The target was a bacterial YCII-related domain-containing protein.

Target sequence: MKKFLVLYQSTVPASEQMRHATPEQAKAGMDAWMSWAGRVGSGIVDMGSPVAAAAKLTGQDQIGAGNSQVGGYSILQAESKDALMGLLKNHPHFMAPGASIEVFEFLPMPGM

Starting nanobody (VHH), numbered sequentially along the chain: EVQLVESGGGLVQAGGSLRLSCVASGITIGDHFMAWYRQPPGNERDWVATIRGGGSVTADSVKGRFTVSRDNAKNTLYLQMNSLEPEDTATYYCWDLNSRIWGQGTLVTVSS

In silico complex, binder last:
Amino acid sequence: MKKFLVLYQSTVPASEQMRHATPEQAKAGMDAWMSWAGRVGSGIVDMGSPVAAAAKLTGQDQIGAGNSQVGGYSILQAESKDALMGLLKNHPHFMAPGASIEVFEFLPMPGM
Amino acid sequence: EVQLVESGGGLVQAGGSLRLSCVASGITIGDHFMAWYRQPPGNERDWVATIRGGGSVTADSVKGRFTVSRDNAKNTLYLQMNSLEPEDTATYYCWDLNSRIWGQGTLVTVSS
């Protein structure tokens, strides 16, 4: 099994999407994510969390505002990248504005 | 030792009801992401229902008939199954995503 960091990106910050969602929209979104997670099952290592861009450090003394489009993450596992793409098919994140999903394979660590 | 132990399975007539229990030991389930799956004889394991702190979802095939719940004081996950059909015959498994542990299963047989 290989592990993957999955970043959920949108052109609208997750906090703004959540703030503007009606209760019906929020429930529908949560239900879609829970249904996706149930179908994937053991392929999920960490369901993740919504996140907001907080800060960007671009040097030892320079702290700027975060401007990443990342609004959430998950950690998934699969036999291959192709198998992982199958787990992401019809993912509920694609309903978000300007949605994209970026996938990164975990590299082996020394002594692990 | 961390374990999930399912119970409550058995033989029941079509139209009947059963309540399955999944008792956790060695961990506290709290508001863990947990799910029920079932494996019909000779078939793949299918997702049935998922629960997480703020709500639950069920697969379309059992919607309106099955309800997932939990009692944190008893460290127990439940599956209430109503209006049972012969097609519901399967071994039912509980899954805890947070600990990544499966139960050993409980057999439900629904006679016509």

All structures, and all judgments of whether an edit strengthened, weakened or maintained binding, were computed rather than measured.

## Variant 1: V57P

V57P, in CDR2 of the binder, greatly reduced predicted binding. Valine had rested against D31 and M34 on a target helix, whereas the proline variant could not be placed reliably on the target. Proline restricts the backbone and lacks an amide hydrogen, so it may have disturbed the local fold as well as the fit. The starting design remained the template, the best design so far and the basis for the next edit.

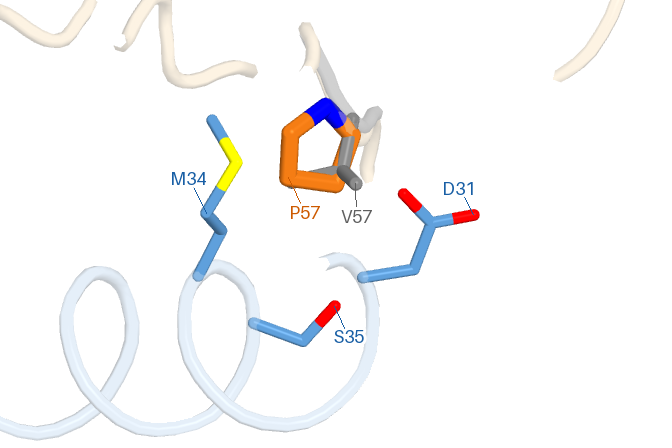
V57P laid onto the earlier pose near target D31, M34 and S35, with the old side chain in gray, the new one in orange and target residues in blue. In every panel, a dashed line is a polar contact in that particular model; the description keeps to bonds found in a majority of the models.

## Variant 2: I51W

The CDR2 edit I51W came out far behind in the prediction and was not kept. I51 had only grazed target M34, and with tryptophan the model found no dependable binding arrangement. This position usually faces into the nanobody's own core, where a bulky indole could have displaced the neighboring loop.

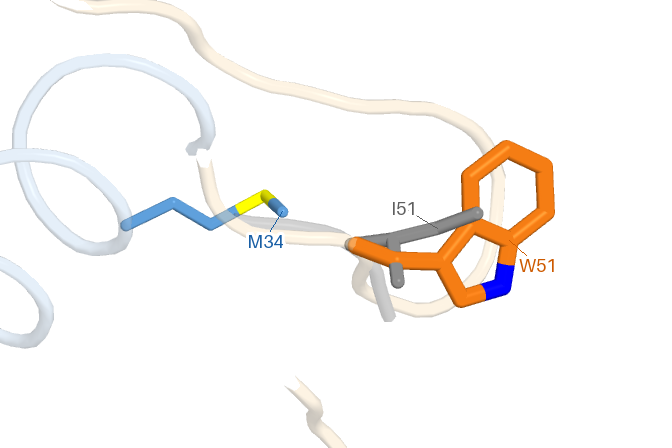
I51W laid onto the earlier pose, beside target M34.

## Variant 3: V57L

With V57L, predicted binding fell sharply. Leucine is hydrophobic like the valine that lay against target D31 and M34, yet the placement of the binder became uncertain. Leucine is longer and branches farther from the backbone, which suggested that the site depended on valine's compact shape. The template was unchanged.

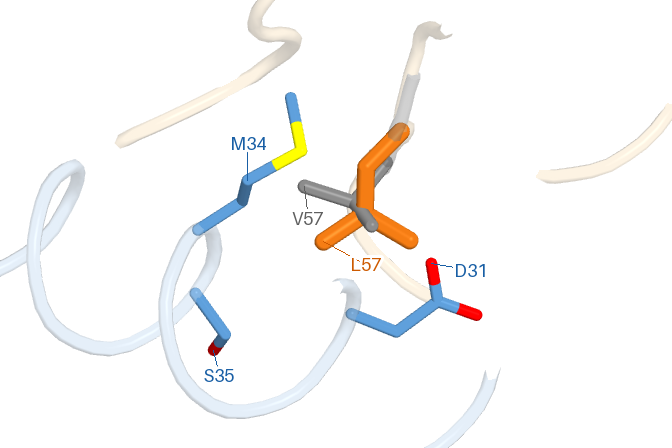
V57L with target D31, M34 and S35.

## Variant 4: L97Y

L97Y, in CDR3, improved predicted binding. Leucine had contacted only target I44. Tyrosine lay against A37, G41, I44 and M47 and formed hydrogen bonds to the backbone of A37 and G38, while binder F33 lost its contact with A37. The ring probably suited this patch, where small residues at the end of the helix leave room beside the hydrophobic side chains of the following loop. The variant became the template.

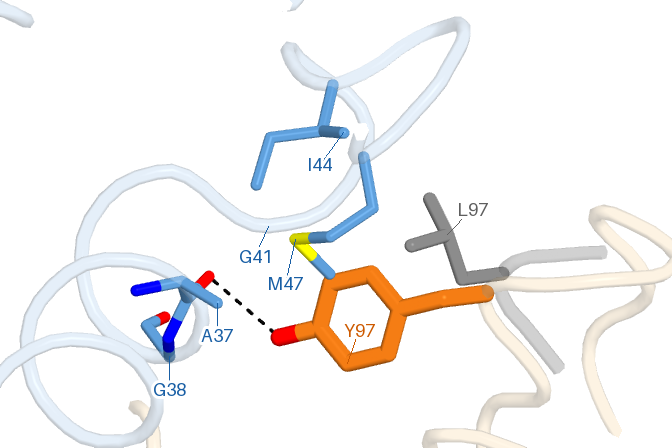
L97Y with target A37, G38, G41, I44 and M47.

## Variant 5: F33M

The CDR1 edit F33M came out ahead in the prediction. In the template, phenylalanine contacted target M34 and M47, and methionine retained both partners, so the contacts alone did not explain the gain. A flexible nonpolar chain may have fitted more easily than a rigid ring between these methionines and the binder's Y97. The edit was carried forward together with L97Y.

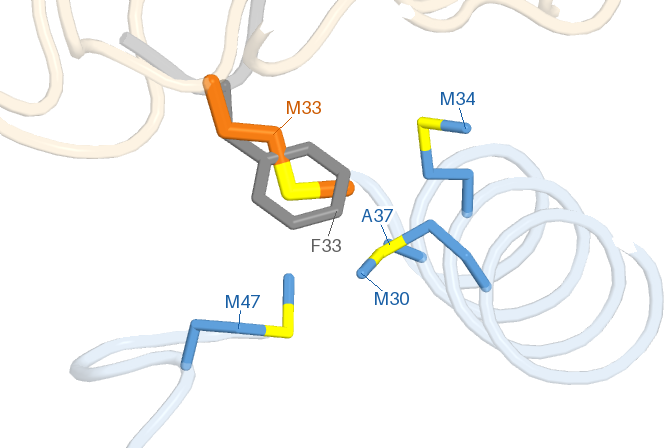
F33M with target M30, M34, A37 and M47.

## Variant 6: R52F

Predicted binding was strongly reduced by R52F in CDR2. Arginine had made only marginal contact with target M30 and M34. Although an aromatic ring can pair well with methionine, the resulting complex could not be modelled with confidence. So large a loss from so light a contact hinted that arginine helped to shape the binder's loop. The edit was discarded.

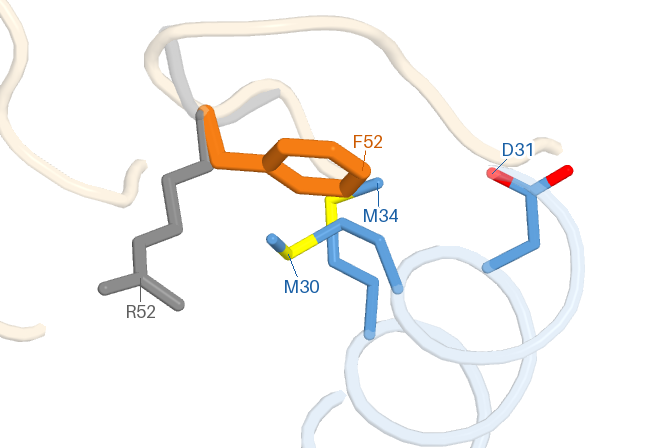
R52F laid onto the earlier pose near target M30, D31 and M34.

## Variant 7: R52H

R52H also left the design far behind the template in the prediction. Arginine's faint contacts with target M30 and M34 gave way to an uncertain pose. Histidine is polar but shorter, more rigid and mostly uncharged at neutral pH, so it may have lacked the reach or charge needed here. R52 was retained.

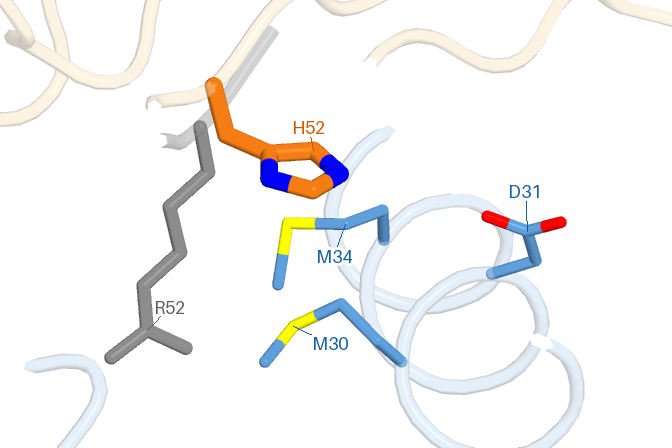
R52H with target M30, D31 and M34.

## Variant 8: G55R

G55R, in CDR2, left predicted binding essentially unchanged. Glycine had scarcely reached target M34. Arginine formed a salt bridge with D31 and lay along K27 and M30, and binder R52 settled more closely against M34. However, the new positive charge was also near that of target K27. This repulsion, perhaps with the cost of ordering a long side chain, may have offset the added contacts. The template kept G55.

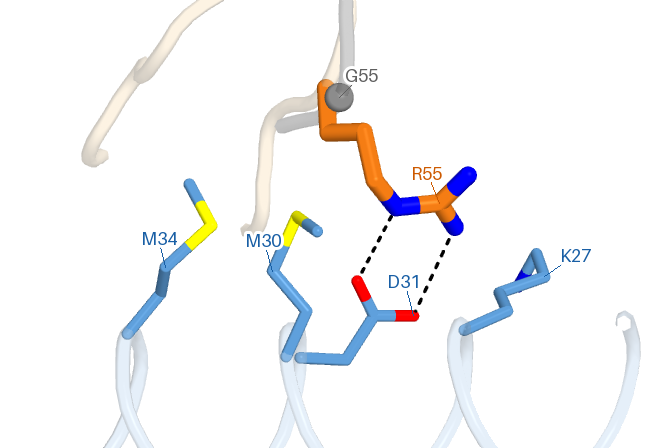
G55R with target K27, M30, D31 and M34.

## Variant 9: R52E

The charge reversal R52E caused a large drop in predicted binding and was not adopted. Glutamate made a fuller contact with target M30 than arginine had, but no longer touched M34. A negative charge may have been unwelcome near target D31. Since the neutral replacements had also fared poorly, loss of the arginine itself was the more likely common cause.

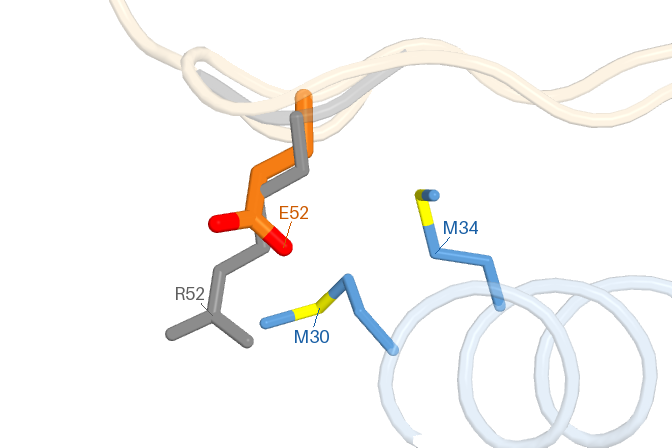
R52E with target M30 and M34.

## Variant 10: S56N

S56N, in CDR2, came out well behind in the prediction, with a large loss. Serine and asparagine both just brushed target D31 and M34, so the contacts offered no explanation. An effect on the conformation of this glycine-rich turn was possible but was not demonstrated. Serine stayed in the template.

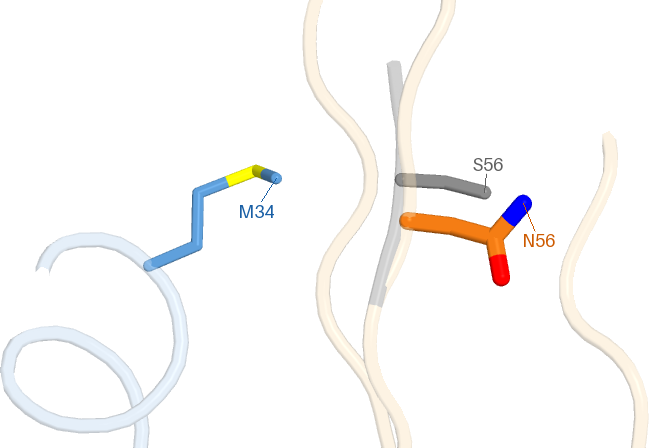
S56N beside target M34.

## Variant 11: R100M

Predicted binding was much weaker after R100M in CDR3. Arginine had hydrogen-bonded to the backbone of target S42 and I44 and rested against V45, whereas the methionine variant had no well-defined position on the target. Methionine offers a long nonpolar chain but cannot donate side-chain hydrogen bonds, which probably cost the binder its hold on this target loop. The edit was dropped.

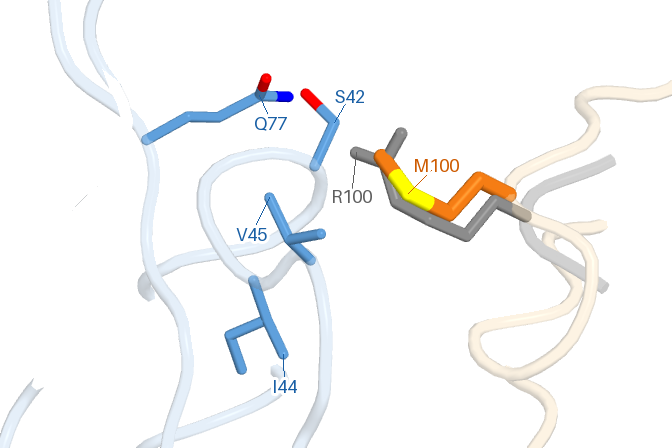
R100M with target S42, I44, V45 and Q77.

## Variant 12: V57E

V57E severely reduced predicted binding, leaving the template as it was. Valine's contacts with target D31 and M34 were replaced by an unreliable pose. A carboxylate here would face the acidic D31 and the nonpolar M34, a poor match for either. Together with the proline and leucine variants, this pointed to a need for a small, uncharged, β-branched residue.

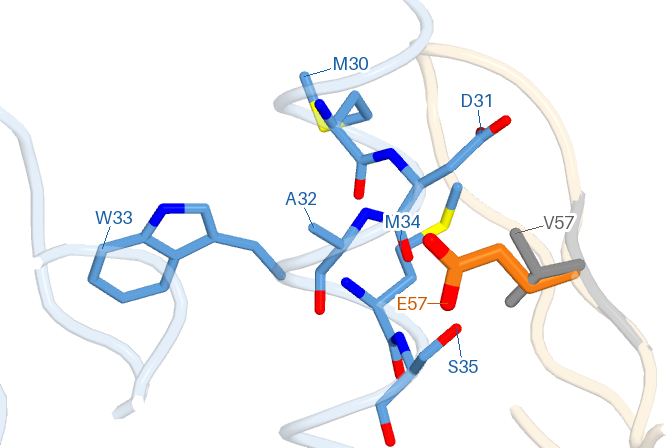
V57E laid onto the earlier pose along target residues M30 to S35.

## Variant 13: R100P

R100P put the design far behind in the prediction and was set aside. Proline lost both hydrogen-bonding partners, target S42 and I44, and kept only a glancing contact with V45. Closer contact between binder R52 and target M34 did not compensate. As with methionine, the likely cause was the missing guanidinium group, although proline may also have strained CDR3.

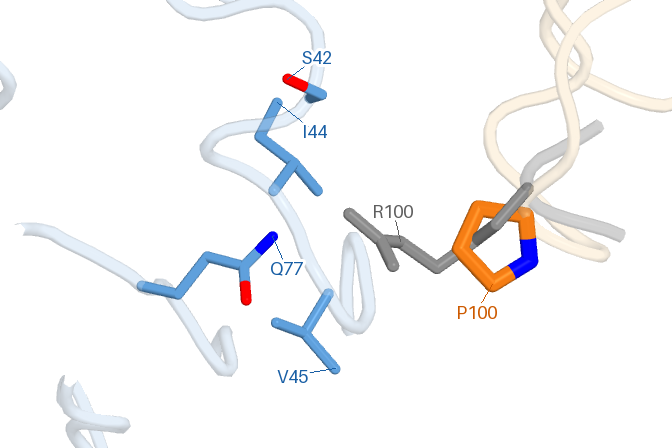
R100P with target S42, I44, V45 and Q77.

## Variant 14: Y97T

Y97T made little difference to predicted binding. Threonine only skimmed target I44, giving up tyrosine's backbone hydrogen bonds and its contacts with A37, G41 and M47. Binder M33 also lost contact with target M34. The contacts did not account for this tolerance, particularly as tyrosine had earlier outperformed leucine, albeit before F33M was introduced. Tyrosine may have paid a cost that offset some of its interactions. It remained in the template.

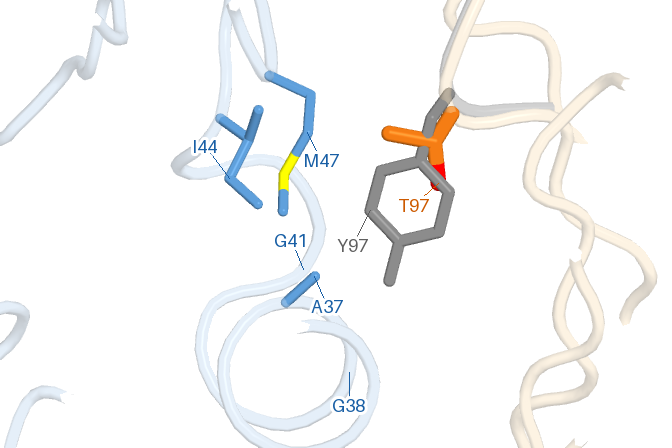
Y97T with target A37, G38, G41, I44 and M47.

## Variant 15: Y97F

Predicted binding was improved by Y97F. Phenylalanine kept the ring contacts with target A37, G41, I44 and M47 but could not form the hydrogen bonds to A37 and G38. Because the two residues differ only by a hydroxyl, those bonds were evidently dispensable in the model. Burying the hydroxyl may have cost more in lost hydration than it returned, which could also help explain why threonine had matched tyrosine. This variant became the template.

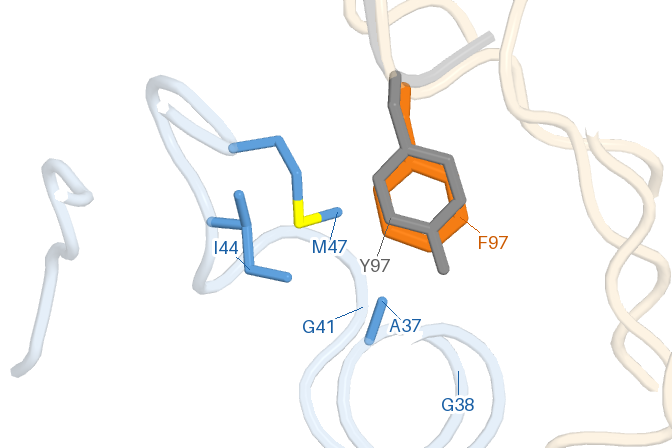
Y97F with target A37, G38, G41, I44 and M47.

## Variant 16: R52F

On the template carrying M33 and F97, R52F again greatly reduced predicted binding. Arginine now lay against target M34, whereas phenylalanine met target P50 in a shifted pose. Binder Y37, T50 and F97 lost their close contacts with target G38, M34 and A37, respectively. The spread of these losses suggested that R52 helped to set the orientation of the whole binder. The edit was not kept.

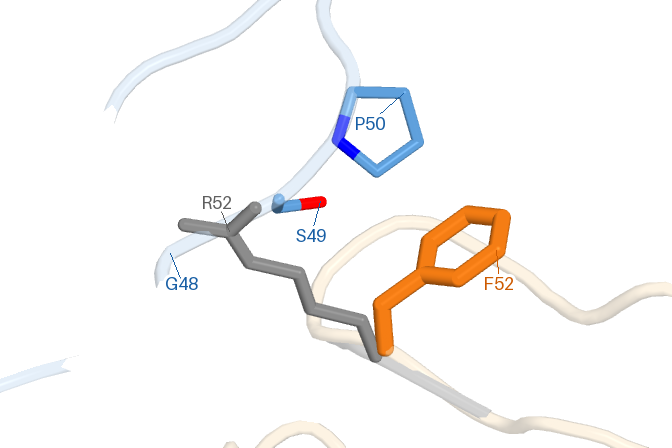
R52F with the old binder laid onto the new pose, near target G48, S49 and P50.

## Final design and preferences of the target

The best design overall was variant 15, which differed from the start by F33M and L97F. It came out far ahead of the starting nanobody in the prediction, and its interface was modelled with confidence.

Final sequence: EVQLVESGGGLVQAGGSLRLSCVASGITIGDHMMAWYRQPPGNERDWVATIRGGGSVTADSVKGRFTVSRDNAKNTLYLQMNSLEPEDTATYYCWDFNSRIWGQGTLVTVSS

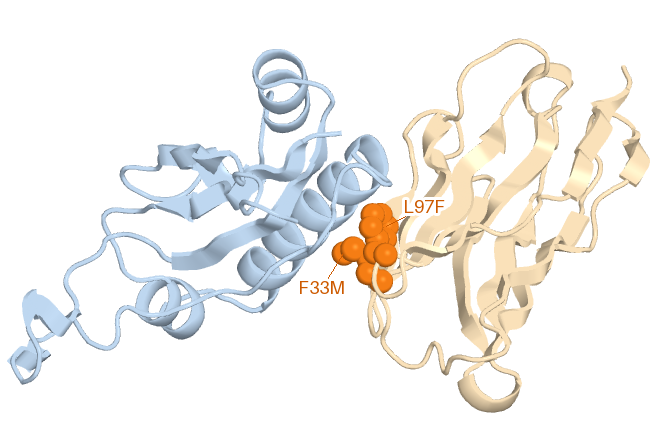
The final complex, with the target in pale blue, the binder in pale orange and the side chains that differ from the start as orange spheres.

The predictions favored a binder that covered the target helix from D31 to G38 and the following loop through M47. At binder position 97 they preferred a nonpolar aromatic ring against target A37, G41, I44 and M47, and at position 33 a flexible methionine beside M47. Position 100 called for arginine, with hydrogen bonds to the backbone of target S42 and I44. On the helix, compact V57 against D31 and M34, and long, positively charged R52 against M34, were preferred to every replacement tried.

Binder Y37 and W47 at target G38 and S35, T50 at M34, and W95 at S42 completed the modelled interface, but were never varied. The predictions disfavored bulk at binder position 51, asparagine at 56, rings or an acid at 52, longer side chains or proline at 57, and loss of the hydrogen-bond donors at 100. Added polar contacts were no guarantee of a predicted gain: the salt bridge from position 55 brought none, and the ring at 97 did better without its hydroxyl.